Engineer: How does a small protein grip a surface where an exposed strand, lined with charged side chains, runs beside a hydrophobic patch? That is the problem posed by this Hedgehog/Intein (Hint) domain-containing protein from Defluviimonas.

The target sequence is: MNDEHILSAVVEALSKSEAKAPPAPSKPERPRRSVEWTIGGFCDDARVTTSFGELPIQALRRRDPLRTVEGPLARVERVDRIQLDEAFLEQNPDAQPVRIQAGALGPNRPKTDVLVSPHQAVGVGQYGNDFRRARDLLDRPGVVRQPALGLSYYVFQCEAPATVEVEGLSIHVSP

The starting minibinder is: MRLRIEIERDPAGRIEALELYRRYDDEPDETPVASVERQEGDSDPELFARIFRYFAALYPEEVRRALQ

The two are predicted to dock like this:
């Protein structure tokens, strides 16, 4: 009688053990993708040059007046936010940001280190008017991929075509 | 994987923003991945076109399969 109760408890424990699924991996494996990343933008804390000073890009709002190379102010028309978590970045390593060290593209270009989408075109050259995607600058000192565990790209456009500055880097914006 | 577009409306019922969420089947929580806000003069179809362009850039295989 007591032996049968002990055996029943053992069978129940073994059944619970056998019924348990194998422990799920703490993070599932997902296939990598080879598709080229096609969204521009800057990560948090990159500052946009406005008529009232330097504004972190995450604080940028519609109607903010931006200084332009052309002279007239350009008002922000829209700001979009793309959030990439660790799972996405593991599957899509081409979306990982490029870090451009302060001064890597010329004096005060950028003014401070920036994290930027590899697709984002920025002005280079003597006058900052030769536009190249950040991924195409990786052969330069101070320009490297900097993998992140998560990030946001902020993408903004203005009411009319213009050249504005983010940390002293020229970028094109349009409606 | 599940993809969901959330529509935010102002008190007058106009679409003010669209947000794209993703949830993996093996995870309990959704993750926001893109947001677009109405700009002055936007029609509802223009807002949807913008979020769908981000959707297509983020998940091109999923879009391709849905169009077949």
């Amino acid at each position: 009688m007591n032996d049968e109760h002990i055996l029943s408890a053992v069978v129940e424990a073994l059944s619970k053990s056998e019924a348990k699924a194998p422990p799920a991996p703490s993070k599932p494996e997902r296939p990598r993708r080879s598709v080229e990343w096609t969204i521009g933008g800057f990560c948090d804390d990159a500052r946009v040059t406005t008529s009232f000073g330097e504004l972190p890009i995450q604080a940028l709002r519609r109607r903010d007046p931006l200084r332009t190379v052309e002279g007239p102010l350009a008002r922000v028309e829209r700001v979009d936010r793309i959030q990439l978590d660790e799972a996405f970045l593991e599957q899509n390593p081409d979306a990982q940001p490029v870090r451009i060290q302060a001064g890597a593209l010329g004096p005060n270009r950028p003014k401070t280190d920036v994290l930027v989408s590899p697709h984002q075109a920025v002005g280079v050259g003597q006058y900052g008017n030769d536009f190249r995607r950040a991924r195409d600058l990786l052969d330069r000192p101070g320009v490297v991929r900097q993998p992140a565990l998560g990030l946001s790209y902020y993408v903004f456009q203005c009411e009319a075509p213009a050249t504005v500055e983010v940390e002293g880097l020229s970028i094109h914006v349009s409606p | 994987m599940r993809l969901r577009i959330e529509i935010e409306r102002d008190p007058a019922g106009r679409i003010e923003a669209l947000e794209l969420y993703r949830r993996y089947d093996d995870e309990p929580d959704e993750t926001p991945v893109a947001s677009v806000e109405r700009q002055e003069g936007d029609s509802d179809p223009e807002l949807f076109a913008r979020i769908f362009r981000y959707f297509a850039a983020l998940y091109p295989e999923e879009v391709r399969r849905a169009l077949q």

Analyst: Every structure and binding effect here is inferred by computation, not observed. The binder's third strand pairs with target Arg81 and Gln83, while its first helix covers target Trp37, Ile39, Ile82 and Phe88. Mutations are always in the binder, and each design is compared with the template, the best so far.

Engineer: Should Tyr24→Arg with Glu62→Ser be considered a gain-of-binding design?

Analyst: No, predicted binding falls sharply. In the template, Tyr24 rests on target Arg30 and Ala87 and hydrogen-bonds to Gln91, while Glu62 pairs with target Arg33. The design has no reliable pose. Arg24 may repel target Arg30, and serine cannot form a salt bridge, but either mutation could be responsible.

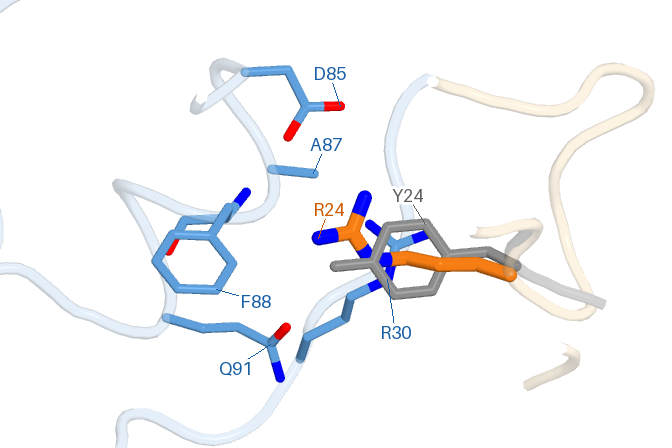
Tyr24→Arg near target Arg30, Ala87 and Gln91, with the old side chain gray, the new one orange and target residues blue. Dashes in these pictures mark polar contacts in a single prediction; the text goes by what most predictions agree on, which may be fewer bonds.

Engineer: How does Arg9→Tyr alter recognition of the target?

Analyst: Predicted recognition worsens. Neither side chain, on the first strand, keeps a target contact. Binder Leu58 gains a backbone hydrogen bond to target Arg33 and binder Pro32 leaves target Gln83, which hardly explains the decline.

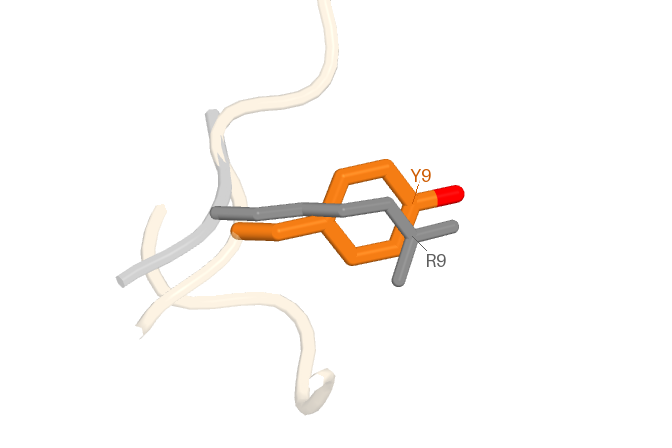
Arg9→Tyr, with no target residue close enough to draw.

Engineer: Would I regret ordering Tyr24→Arg with Gln39→Arg?

Analyst: Probably; computed binding is far worse. Loop residue Gln39 lies against target Arg62, Glu77 and Arg78, and the design finds no dependable placement. Both new positive charges would sit near target arginines, so repulsion is plausible.

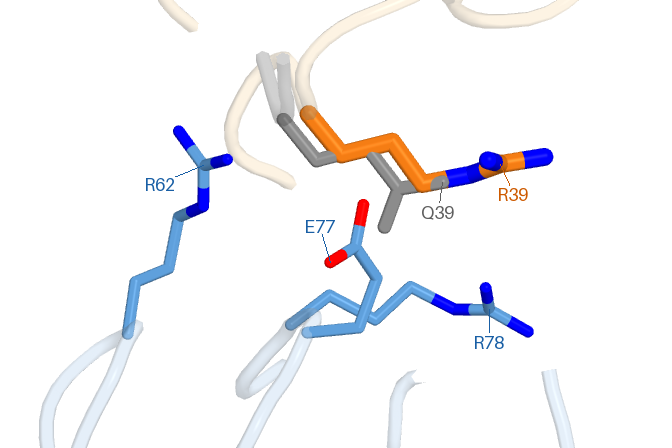
Gln39→Arg beside target Arg62, Glu77 and Arg78.

Engineer: Does Glu40→Trp with Leu58→Gln retain less affinity than the template?

Analyst: Yes, it is expected to retain less. Position 40 trades a salt bridge with target Arg63 for a backbone hydrogen bond to Glu77. Helical Leu58 touches target Trp37, Ile39 and Phe88; glutamine exchanges Ile39 for Leu84 as the binder shifts. A polar amide probably suits that greasy patch poorly, though its effect is not isolated.

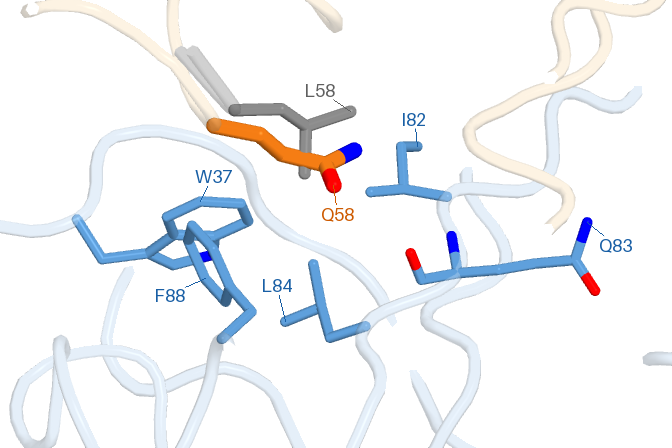
Leu58→Gln among target Trp37, Leu84 and Phe88.

Engineer: How should Tyr24→Phe with Ala57→Met rank against the template?

Analyst: About level in predicted binding, so the template stays. Phe24 holds none of the tyrosine's contacts, and Met57 meets target Ile39 as alanine does. The binder shifts, losing salt bridges to target Arg30 and Arg63 but gaining hydrogen bonds along target residues 77 to 79. These changes may offset each other.

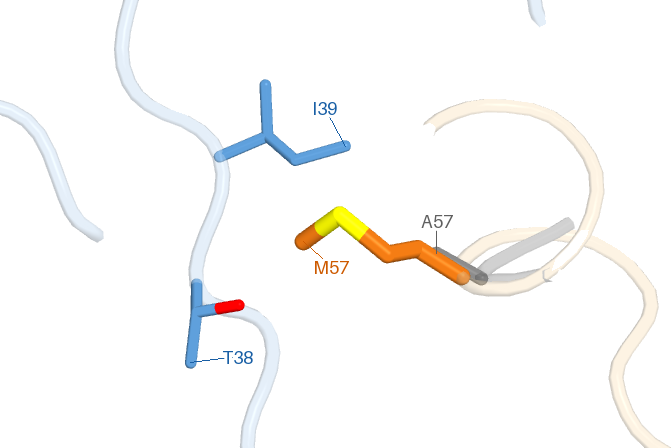
Ala57→Met beside target Thr38 and Ile39.

Engineer: Does Tyr54→Arg count as a gain of binding?

Analyst: No, it brings a large predicted loss. From the first helix, Tyr54 packs against target Ile39, Asp80 and Ile82 and hydrogen-bonds to Asp80. With arginine, no convincing complex emerges. It could in principle pair with the aspartate, but the two isoleucines probably need the aromatic ring.

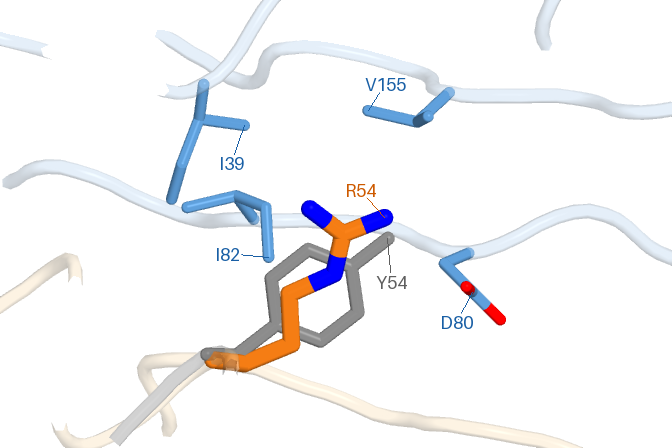
Tyr54→Arg among target Ile39, Asp80, Ile82 and Val155.

Engineer: What do Ser35→Ala and Gln39→Tyr do to recognition?

Analyst: It worsens in the prediction. Tyr39 keeps the glutamine's neighbours and adds a hydrogen bond to the backbone of target Val79. However, Ser35 pairs backbone to backbone with target Arg81, whereas Ala35 only grazes it, and binder Pro32 and Val36 lose their packing. Looser strand pairing may outweigh the added bond.

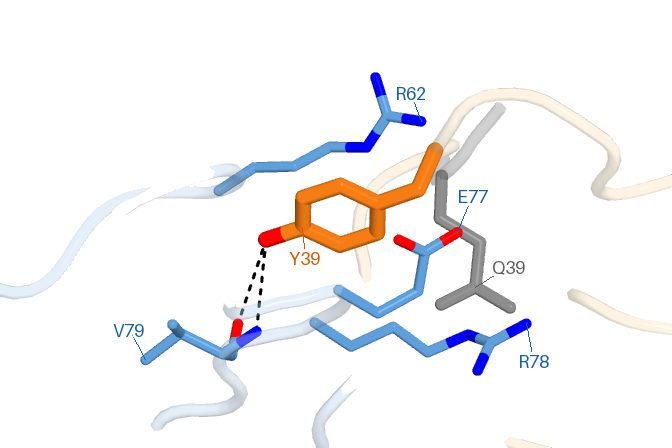
Gln39→Tyr beside target Arg62, Glu77, Arg78 and Val79.

Engineer: Is Tyr24→Gln with Gln39→His an order I'd regret?

Analyst: Probably; modelled binding gets worse. Gln24 loses the tyrosine's contacts, and His39 keeps target Glu77 and Arg78 but not Arg62. The binder moves, breaking salt bridges to target Arg33 and Arg63. Since Phe24 loses the same contacts in a neutral design, their loss alone is an unlikely explanation.

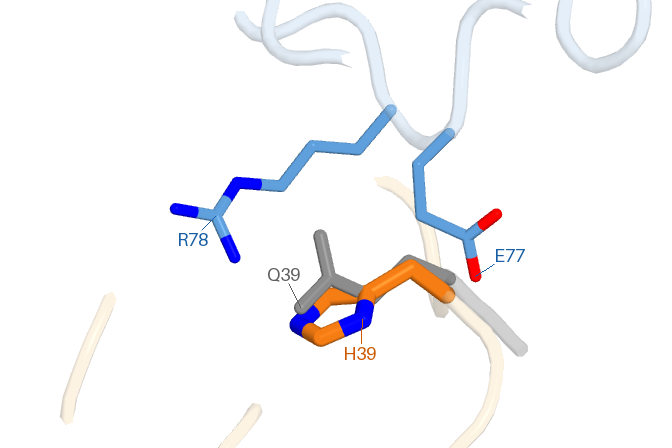
Gln39→His beside target Glu77 and Arg78.

Engineer: Does Ala57→Leu with Pro60→Phe hold less affinity?

Analyst: Yes, far less by prediction. Ala57 touches target Ile39, and Pro60, in the second helix, touches target Val35. The bulkier pair yields no trustworthy pose. Methionine fits at 57 in a neutral design, so I suspect the proline replacement more.

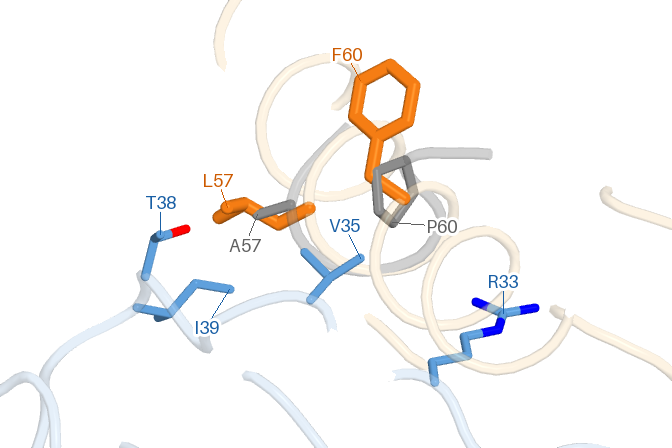
Ala57→Leu and Pro60→Phe near target Arg33, Val35, Thr38 and Ile39.

Engineer: Where does Leu58→Thr with Glu62→Leu rank?

Analyst: Far below the template in computed binding. No settled pose remains to replace Leu58's hydrophobic packing or Glu62's salt bridge to target Arg33. Threonine, like glutamine, is more polar than leucine and may cover the patch badly, though the lost charge could also matter.

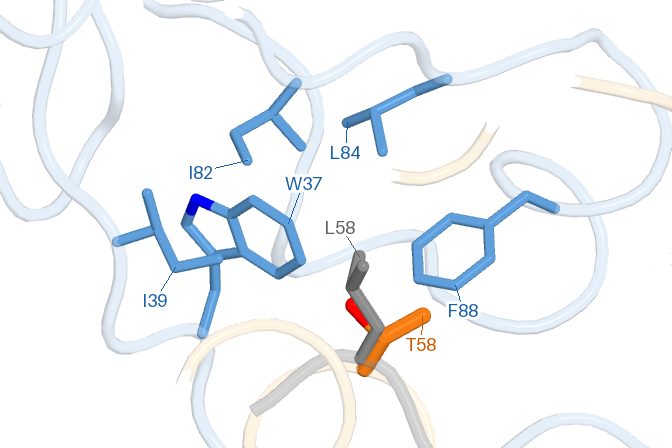
Leu58→Thr facing target Trp37, Ile39, Ile82 and Phe88.

Engineer: Is Arg50→Met a gain-of-binding mutation?

Analyst: No, it is predicted to lose binding. Arg50, on the first helix, lies against target Arg78 despite their like charges, and bridges to Asp80. Methionine keeps the packing but not the bridge, and binder Val36 also leaves target Asp80. Removing the repulsion apparently does not repay those losses, even with binder Asp42 now pairing with target Arg78.

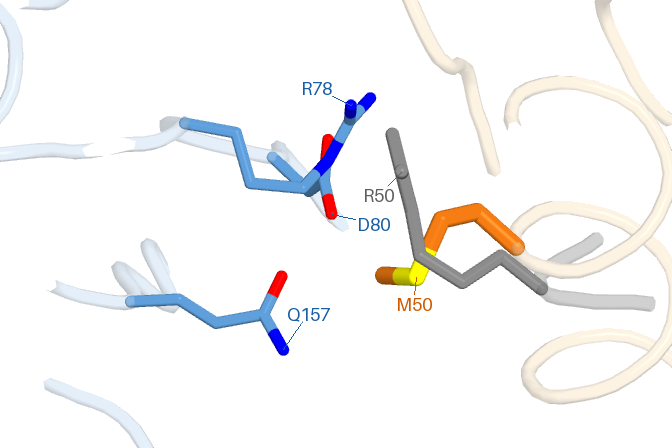
Arg50→Met near target Arg78, Asp80 and Gln157.

Engineer: How does recognition respond to Arg50→Gln with Tyr59→Leu?

Analyst: It deteriorates greatly in the model. The template has Arg50 against target Arg78 and Asp80, and loop residue Tyr59 against target Phe88; the design cannot be placed with confidence. Losing a charge and an aromatic contact together may be too much.

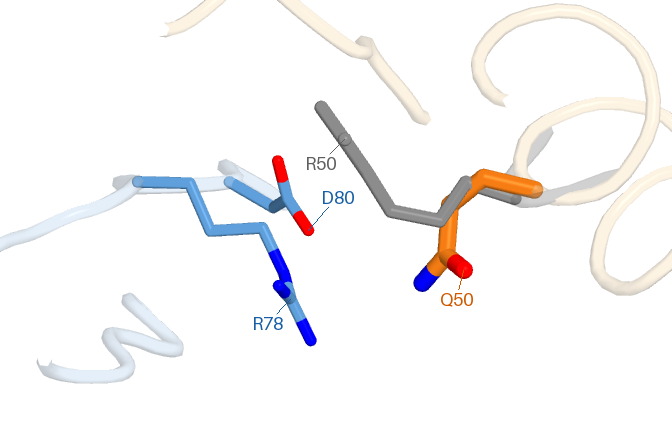
Arg50→Gln beside target Arg78 and Asp80.

Engineer: Would I be sorry to order Pro60→Asp with Glu62→Trp?

Analyst: Probably; expected binding is much worse, with no credible pose. Aspartate puts a charge where proline meets target Val35, and tryptophan cannot replace the salt bridge to target Arg33. Either might unsettle the second helix.

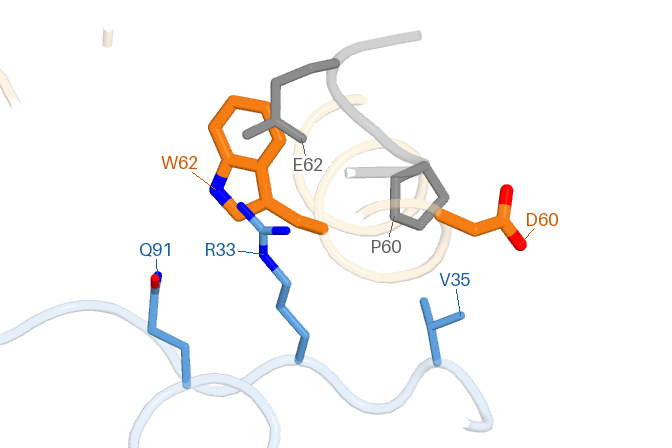
Pro60→Asp and Glu62→Trp near target Arg33, Val35 and Gln91.

Engineer: Does Leu3→Phe with Ile7→Ala retain less affinity?

Analyst: No, its predicted affinity is far higher, and it becomes the template. Neither first-strand position steadily touches the target, before or after. Elsewhere, binder Gln39, Glu40 and Leu58 gain contacts with target Arg78, Glu77 and Ile82 respectively, while binder Pro32 and Pro60 lose theirs. Repacking within the binder is conceivable, but the contacts leave so large a gain unexplained.

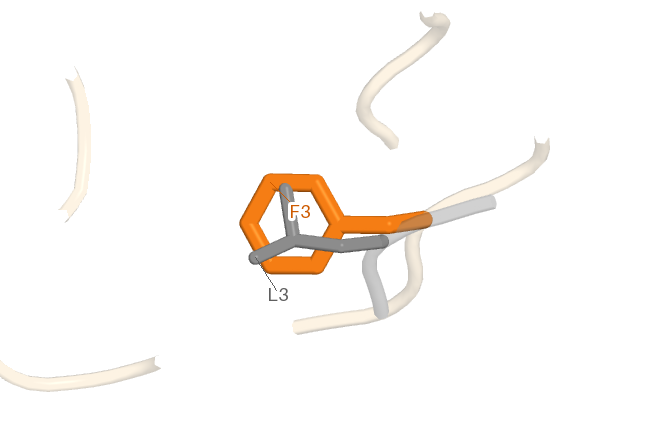
Leu3→Phe, with no target residue within drawing range.

Engineer: How does Val36→Ile with Ala66→Leu rank against that template?

Analyst: Above it in predicted binding, so both are carried forward. Ile36, on the pairing strand, touches target Asp80 as valine does, and position 66 in the second helix still has no steady contact. Binder Pro32 and Pro60 regain their packing, and binder Glu61 hydrogen-bonds to target Ser34, though the bond to target Gln91 goes. The larger side chains may seat the binder better; neither earns separate credit.

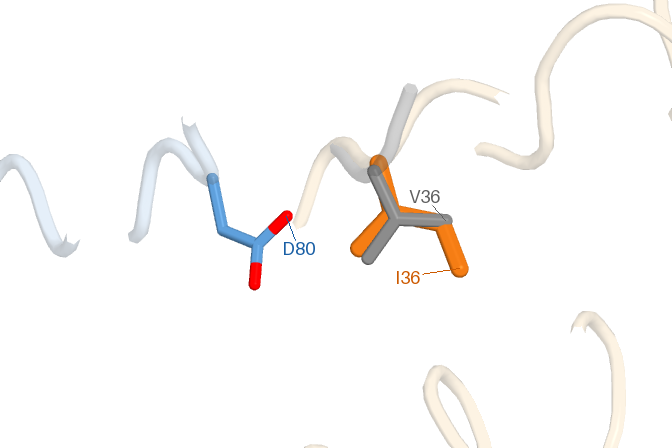
Val36→Ile beside target Asp80.

Engineer: Should Arg22→Asn with Pro32→Asp be considered a gain?

Analyst: No, predicted binding drops steeply. On the second strand, Arg22's salt bridge to target Asp85 disappears with asparagine. Position 32 swaps packing on target Gln83 for a salt bridge to Arg81, and the binder shifts away from target Arg30. Evidently one new ion pair need not compensate for another.

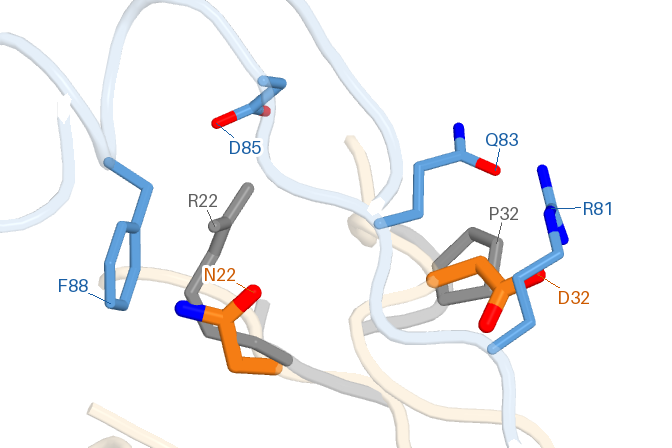
Arg22→Asn and Pro32→Asp near target Arg81, Gln83 and Asp85.

Engineer: How do Glu27→Val and Arg50→Val affect recognition?

Analyst: Computed recognition is much poorer. Val27 loses the loop's salt bridges to target Lys27 and Arg30, and Val50 scarcely reaches target Arg78. The pose moves, also separating binder Arg22 from target Asp85. Arg50 no longer bridges to target Asp80 in this template, so its reach may matter as well as its charge.

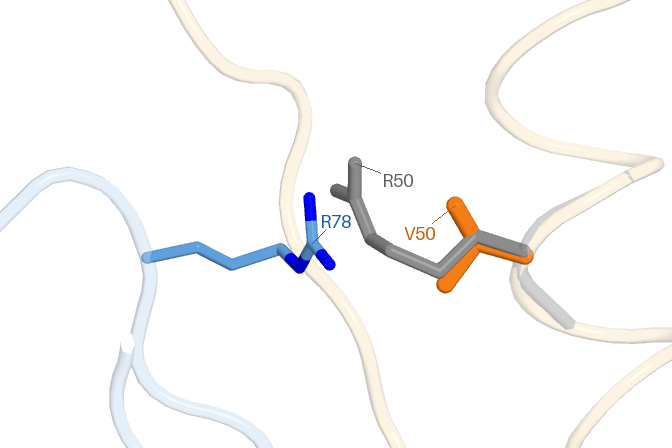
Arg50→Val beside target Arg78.

Engineer: Would I regret ordering Gln39→Ala?

Analyst: No, it improves predicted binding and becomes the template. Glutamine touches target Glu77 and hydrogen-bonds to Arg78; alanine keeps only the Glu77 contact. The binder shifts, shedding contacts with target Pro28 and Arg30. Those losses do not explain a gain, but a small residue may let the loop settle. That would fit the poorer designs carrying arginine, tyrosine or histidine here, although each has a second mutation.

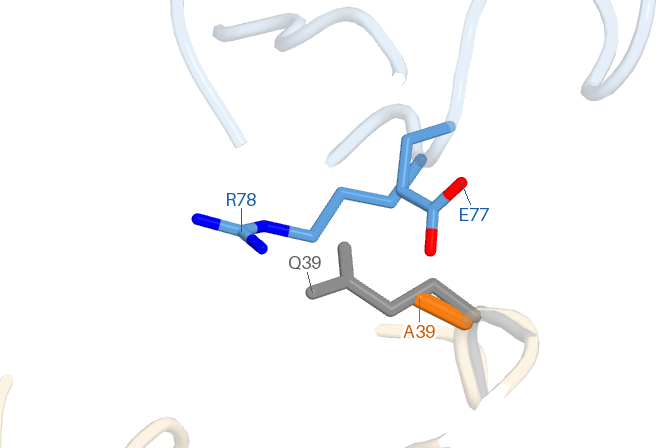
Gln39→Ala beside target Glu77 and Arg78.

Engineer: Which design is best overall, and what does this target want?

Analyst: That one, combining Leu3→Phe, Ile7→Ala, Val36→Ile, Gln39→Ala and Ala66→Leu. It has a confidently modelled interface and far better predicted binding than the start.

Its sequence is: MRFRIEAERDPAGRIEALELYRRYDDEPDETPVASIERAEGDSDPELFARIFRYFAALYPEEVRRLLQ

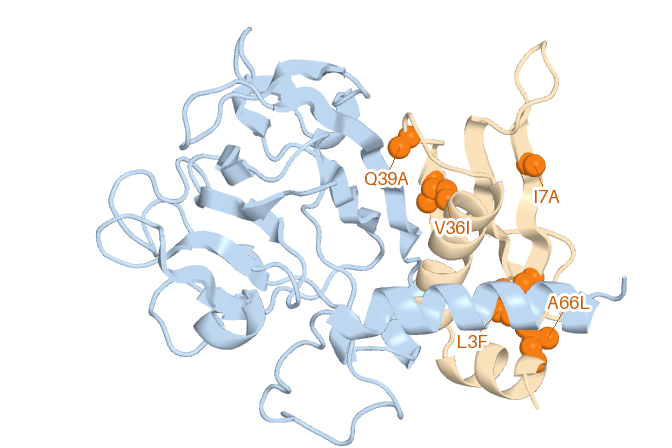
The final complex, with the target pale blue, the binder pale orange and mutated side chains as orange spheres.

Analyst: The predictions favor backbone pairing of binder Val33 and Ser35 with target Gln83 and Arg81, beside a hydrophobic helix face. That face has Tyr54 bonding to target Asp80 and covering Ile39 and Ile82, and Leu58 against target Trp37 and Phe88. They also favor arginine at binder position 50 and alanine at 39.

With less certainty, because the mutations come in pairs, they favor keeping binder Arg22 opposite target Asp85, Tyr59 on target Phe88 and Pro60 on target Val35, along with Ile36 and the three substitutions outside the interface. They disfavor arginine at 54 and, tentatively, polar residues at 58, bulk at 39, and added positive charge facing the target's arginines.